The site on holo-[acyl-carrier-protein] synthase poses a mixed chemical problem. Its largely helical surface sets phenylalanines among arginines, glutamates and other polar groups, so a binder must cover greasy patches without leaving a buried charge or hydrogen-bonding group unpartnered. Every structure and binding outcome here is computed rather than measured.

Target sequence: MIYGIGTDIVEVSRIEHSLAQFGEAFARRILNVQEWQTYASSKTQARFLAKRFAAKEAFAKALGTGLRAPVTFQNIAITHDELGKPVLALEPELQTLLDNKAIRFQHLSISDEKALATAFVILEC

Starting design, a 68-residue minibinder: DPEDNFDLWFSEFEKVFWRYVEEEGYSTNLSKEELDAFFQLIVDDLIAAGIIKSQEEGKAFKDWFYGN

The predicted pose of the binder on its target:
């Protein structure tokens, strides 16, 4: 049974301007600790951030709580499976919240075009 | 309790920032003092919208944003 669905669209240039203006502080508000080393070595940092920003916003929408603790950018990591597919990895506090709601499956799709990053999340019981 | 909302406020802050840049032509090449004033301008908008409840909460958000 579907618990919720969330989607988000983010302009890469919006993230570029925020990153240029606020620097590392901005990136640290979006990224989980697991994502930092990959981000730091990325040649396309603004695009990297835009995808994570969109995915984490989509997750919060699918859950329906908004970005209220423990549903935070830093409690969500985007990792990749053996095939390179993006997957959600949640900090224990956030995973406990999902368990209490009987949410057992999480589906993530991320796409980016020249100017946009998009994300789609489905949560299932 | 206020810190439970910092990520929500961050998301709304970023939207307002982009609106100032895109629609009102605000520069993204600001001095430290100009940036501080711009940050406070956005926080004031969020307070006026009822998203942040007070200047005290706005200061806490700013401290969190910069990691202070």
């Amino acid at each position: 049974m579907i618990y919720g669905i969330g989607t988000d669209i983010v302009e890469v240039s919006r993230i570029e301007h925020s990153l240029a203006q606020f620097g590392e502080a901005f990136a640290r508000r979006i990224l989980n600790v697991q994502e930092w080393q990959t981000y730091a070595s990325s040649k396309t940092q603004a695009r990297f951030l835009a995808k994570r920003f969109a995915a984490k916003e989509a997750f919060a929408k699918a859950l329906g709580t908004g970005l209220r603790a423990p549903v935070t950018f830093q409690n969500i990591a985007i990792t990749h499976d053996e095939l390179g597919k993006p997957v959600l990895a949640l900090e224990p506090e956030l995973q406990t919240l999902l368990d209490n709601k009987a949410i057992r499956f999480q589906h993530l799709s991320i796409s980016d075009e020249k100017a946009l990053a998009t994300a789609f999340v489905i949560l299932e019981c | 309790d206020p810190e439970d909302n910092f990520d929500l406020w961050f998301s709304e802050f970023e939207k307002v920032f982009w609106r100032y840049v895109e629609e009102e032509g605000y520069s993204t090449n600001l001095s430290k003092e100009e940036l501080d004033a711009f940050f406070q301008l956005i926080v004031d908008d969020l307070i006026a919208a009822g998203i942040i409840k007070s200047q005290e909460e706005g200061k806490a958000f700013k401290d969190w944003f910069y990691g202070n």

Each variant is built on the template, the best design so far, and compared with it. Residues belong to the binder unless marked as the target's. The binder's first helix runs along the site, joined by a loop and parts of the second and third helices.

## Variant 1

The F10→W + F17→H variant's predicted grip is far looser than before. In the template's first helix, F10 nestles among target F26, R29, I30 and F73, while F17 covers target H17, S18, Q21 and F22. The variant cannot be placed reliably. Tryptophan may be too bulky, or histidine too polar.

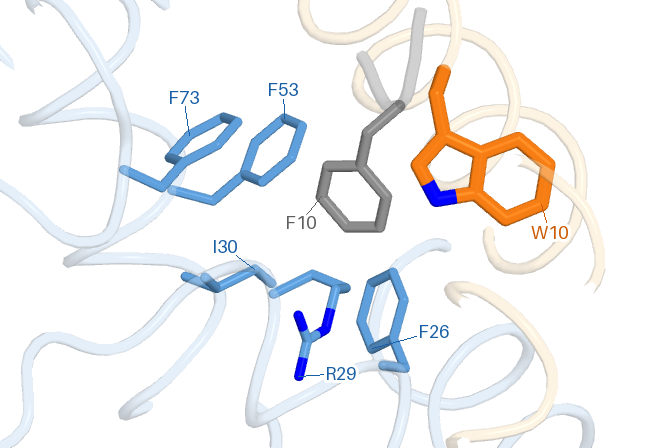
F10→W overlaid on the earlier pose near target F26, I30 and F73, with the old side chain gray, the new one orange and target residues blue. These views use one predicted model apiece and draw its polar contacts as dashes; the text counts only contacts that most of the models share.

## Variant 2

Our model estimates that F13→L + F65→W greatly diminishes binding. F13 in the first helix and F65 in the third both lean on target F22, with F65 also reaching target A25. No dependable pose emerges, but shrinking one side chain and enlarging the other plausibly spoils their shared fit.

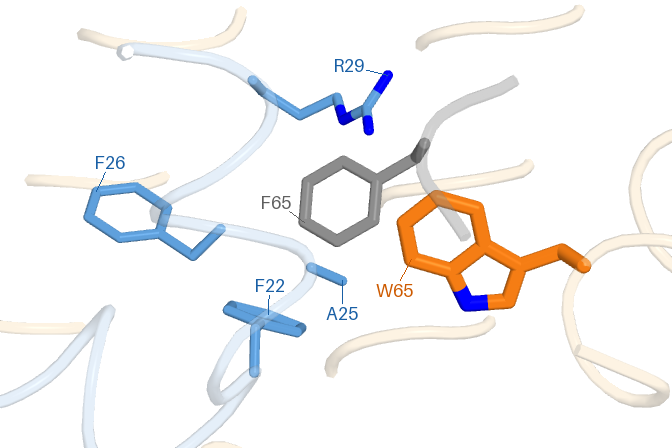
F65→W overlaid on the earlier pose beside target F22, A25, F26 and R29.

## Variant 3

The modeled complex suggests that E14→P + F17→L sharply loosens binding. E14 normally forms a salt bridge with target R14 and a hydrogen bond with target S18. Proline can make neither and tends to break helices, while leucine lacks F17's flat face. The pose is too uncertain to separate these explanations.

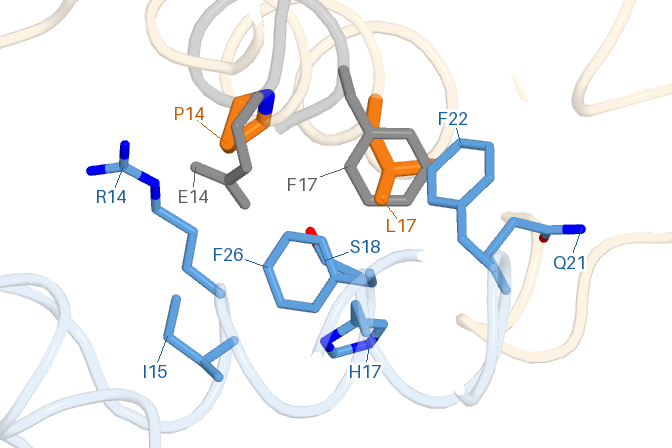
E14→P + F17→L overlaid on the earlier pose near target R14, S18 and F22.

## Variant 4

If F17→Y + T28→D is tested, it is expected to come out ahead of the template. Tyrosine keeps the ring's contacts with target H17, S18, Q21 and F22. In the loop, T28 merely rests against target H17, whereas aspartate also hydrogen-bonds to it. That bond may help, though neither edit is isolated. Both enter the template.

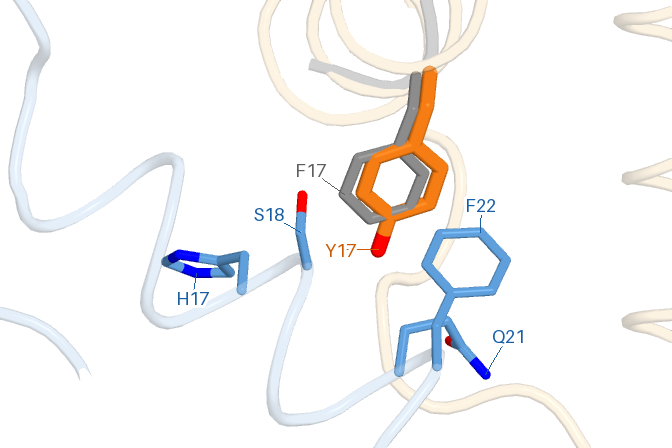
F17→Y beside target H17, S18, Q21 and F22.

## Variant 5

Under N29→L + L30→E, predicted binding is roughly preserved. Loop position 29 still bonds to target Q21 through its backbone, which needs no particular side chain. Glutamate gives up L30's contacts with target Q21, suggesting they contribute little. The template stays.

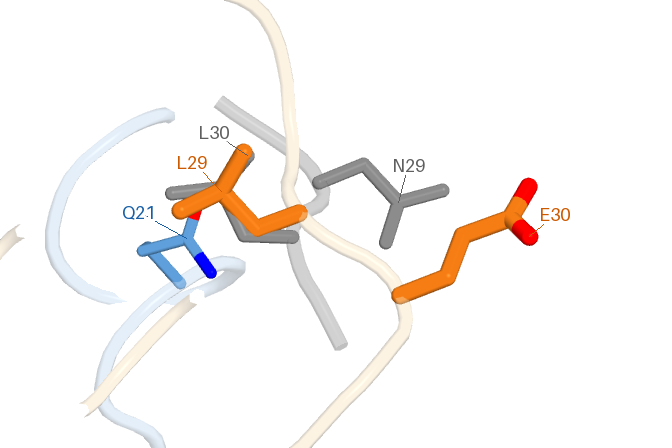
N29→L + L30→E near target Q21.

## Variant 6

The expected effect of D7→W + Y17→L on affinity is strongly detrimental. D7 lies against target T72 and F73 and hydrogen-bonds to the latter's backbone. The variant has no trustworthy pose. Tryptophan might crowd that spot, and leucine again removes the ring at 17.

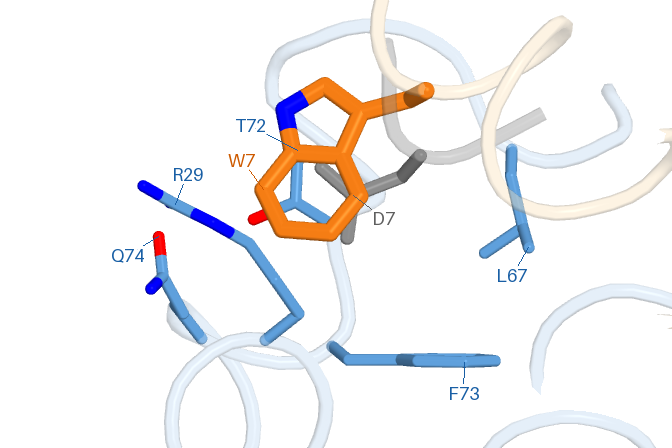
D7→W near target L67, T72 and F73.

## Variant 7

The D4→F + S11→K variant's modeled hold is much weaker than the template's. D4 meets target A69 at the start of the first helix, and S11 hydrogen-bonds to target E57. Lysine could in principle pair with that glutamate but may be too long. With the placement unresolved, this remains a guess.

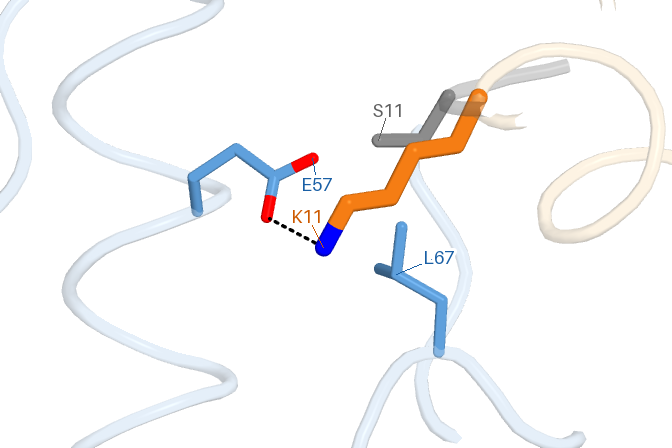
S11→K near target E57 and L67.

## Variant 8

Our model estimates that F13→Y + E14→P weakens binding severely, leaving no credible pose. The tyrosine adds a hydroxyl to the ring that meets target F22. Proline is the likelier cause, since it removes a backbone hydrogen-bond donor mid-helix, and variant 3 fares similarly with it.

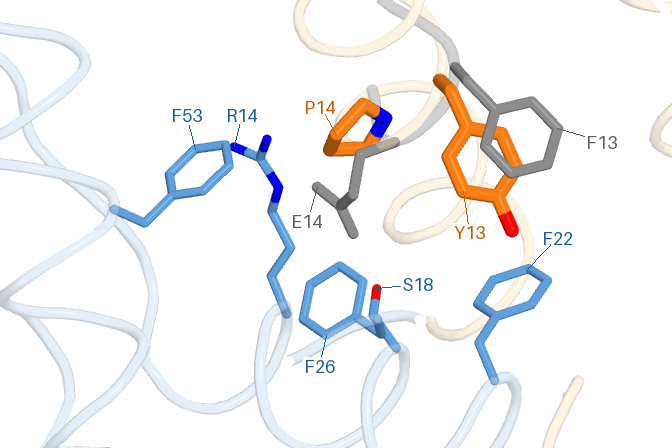
F13→Y + E14→P overlaid on the earlier pose near target R14, F22 and F26.

## Variant 9

The modeled complex suggests that W18→R + S27→M loosens binding. W18 hydrogen-bonds to target E11 and lies across target S13, R14 and H17. Arginine retains only the contact with target R14, bringing like charges together. Methionine in the loop engages target Q21 more closely than serine does, apparently without compensating.

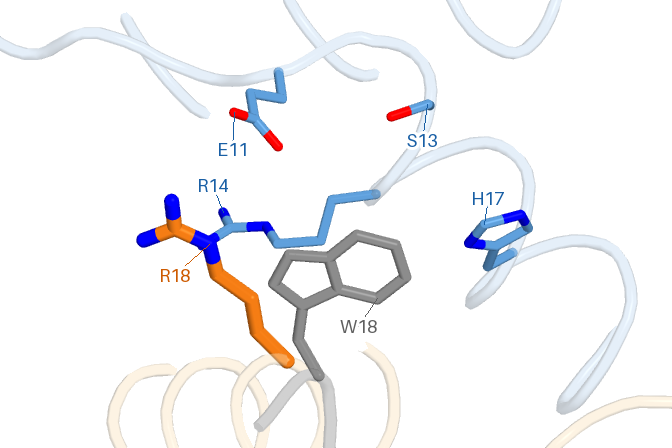
W18→R near target E11, S13, R14 and H17.

## Variant 10

If K15→A + F65→Q is tested, it is predicted to fall far behind the template. Position 15 only grazes target R14 either way. Glutamine keeps the backbone bond to target R29 but loses F65's nonpolar contact with target F22 and A25, a likely cost. E14's salt bridge also disappears.

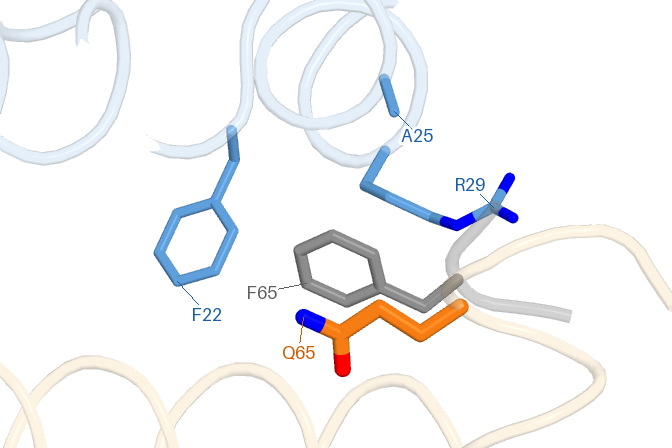
F65→Q near target F22, A25 and R29.

## Variant 11

Under F13→M + D28→S, computed binding is impaired. Methionine still touches target F22, but serine only brushes target H17, losing aspartate's hydrogen bond. This fits a useful role for D28, although the missing ring at 13 may also matter.

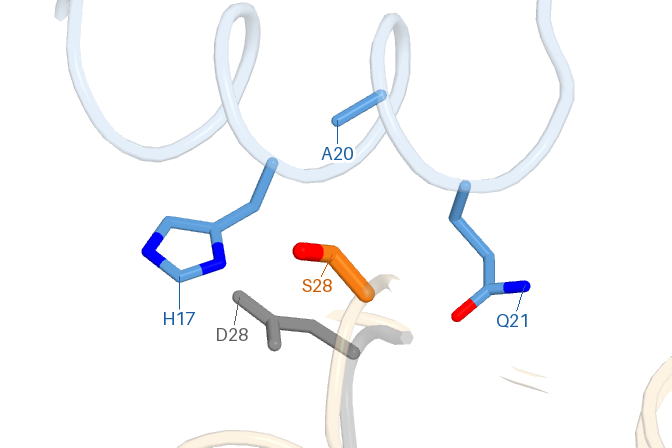
D28→S near target H17, A20 and Q21.

## Variant 12

From D4→Y + D7→S, essentially no effect on affinity is expected. Serine reproduces D7's contacts with target T72 and F73, including the hydrogen bond, so a charge seems unnecessary there. Tyrosine loses touch with target A69, while neighboring N5 picks up a bond to its backbone. Neither edit is kept.

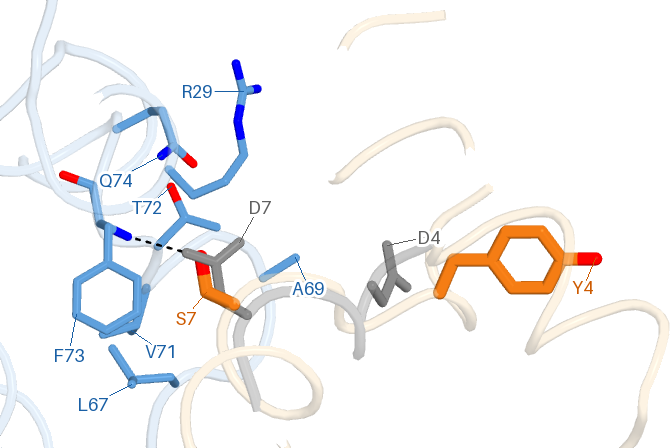
D4→Y + D7→S near target A69, T72 and F73.

## Variant 13

The F10→Y + Y17→R variant's predicted grip is much looser than before. Tyrosine keeps F10's neighbors except target R29, but brings a hydroxyl into greasy surroundings. Arginine hydrogen-bonds to target S18 and the backbone of target R14, yet abandons target H17 and Q21. Its charge also sits near target R14's, and repulsion may outweigh the new bonds.

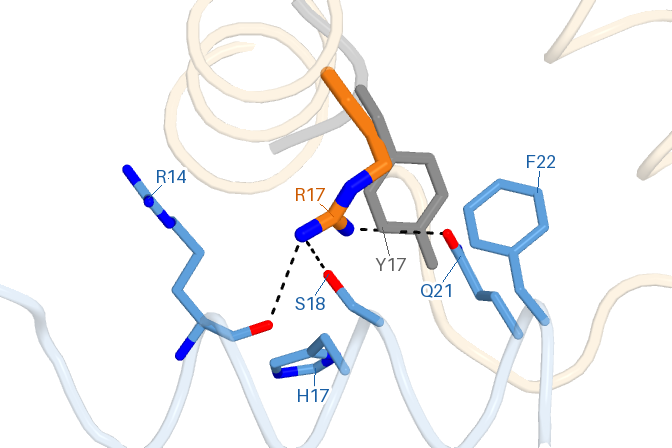
Y17→R near target R14, H17, S18 and F22.

## Variant 14

Our model estimates that L8→F + E14→Q boosts binding. Phenylalanine retains leucine's contact and backbone bond with target L67. Glutamine still meets target S18 and F26 but gives up the salt bridge to target R14. Meanwhile, W18 leaves target E11 and H17 to touch target F53 and hydrogen-bond with target S18 and the backbone of target R14. This reseating may explain the gain, which cannot be assigned to either edit alone. Both enter the template.

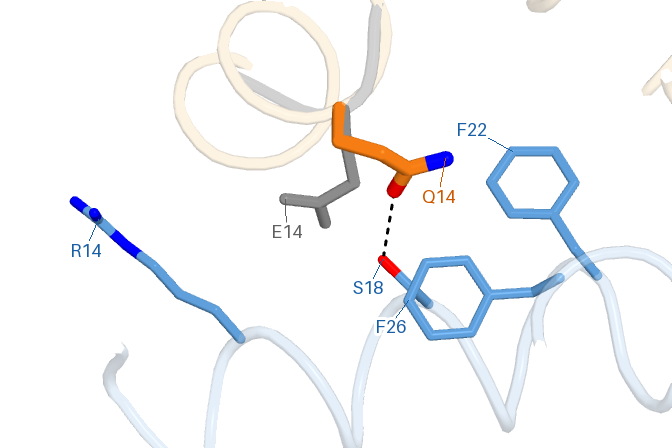
E14→Q near target R14, S18, F22 and F26.

## Variant 15

The modeled complex suggests that F8→V + W18→H weakens binding. Valine still touches target L67, but the backbone bond is gone. Histidine preserves tryptophan's hydrogen bonds without reaching target F53, and Y17 slips off target H17 and S18. The smaller side chains probably fill the site less well.

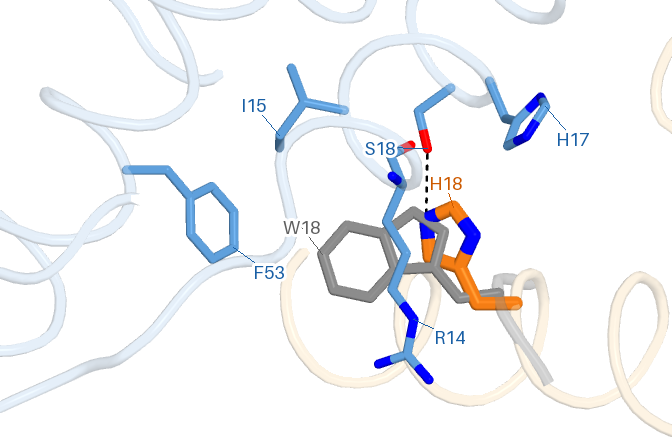
W18→H near target R14, S18 and F53.

## Variant 16

If D4→Y + L35→H is tested, it is expected to finish about level with the template. Tyrosine keeps the backbone bond with target A69 and leans on target R68. In the second helix, histidine retains leucine's contacts with target Q21 and F22 and adds hydrogen bonding to the former. Losses elsewhere, including D28's bond to target H17, may cancel these gains. The template stays.

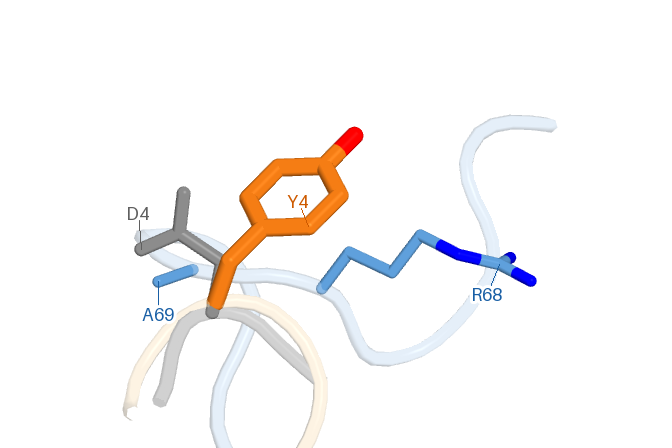
D4→Y beside target R68 and A69.

## Variant 17

Under L35→I + F65→I, predicted binding is badly impaired. I35 keeps leucine's neighbors, whereas I65 loses target F22 and A25, much as glutamine does in variant 10. Y17 also loses target H17 and S18. Nonpolar character alone appears insufficient at 65.

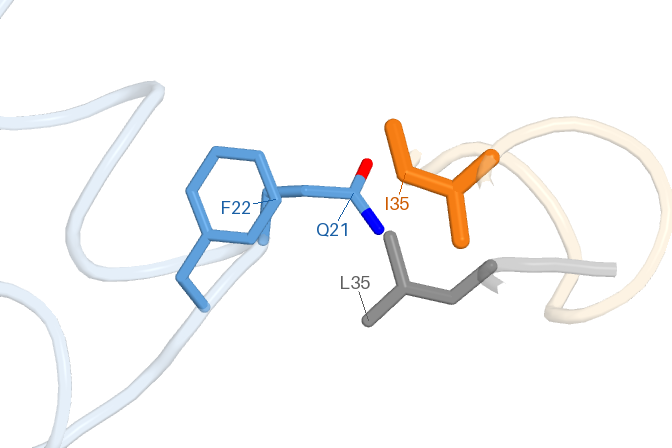
L35→I beside target Q21 and F22.

## What the target wants

The best design is variant 14, carrying L8→F + E14→Q + F17→Y + T28→D, and is predicted to bind far better than the start, with a confidently modeled interface.

Final sequence: DPEDNFDFWFSEFQKVYWRYVEEEGYSDNLSKEELDAFFQLIVDDLIAAGIIKSQEEGKAFKDWFYGN

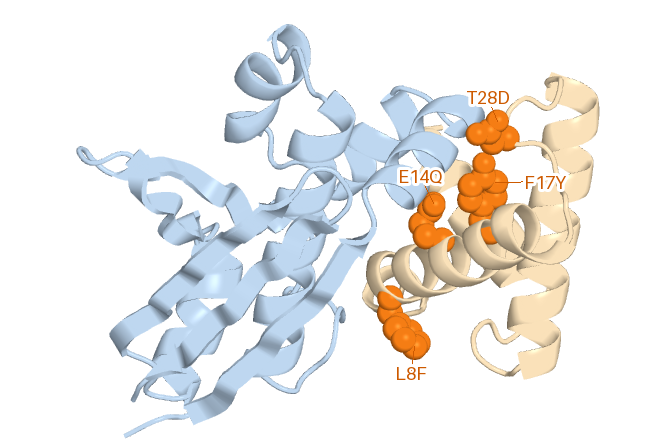
The final complex, with the target pale blue, the binder pale orange and side chains that differ from the start as orange spheres.

Because edits come in pairs, each position's preference is an inference. The predictions favor an aromatic core: F10 against target F26, I30 and F73; F13, Y17 and F65 around target F22; and W18 reaching target F53. F8 covers target L67.

Around that core, they favor small polar side chains at 7 and 11 for the backbone of target F73 and for target E57, neutral Q14 for target S18, and D28 for target H17. Positions 4, 29 and 30 appear tolerant, and 35 accepts leucine or histidine.

They disfavor proline within the first helix, arginine near target R14, much larger side chains at 7 or 11, and shrinking or enlarging the core rings, particularly F65.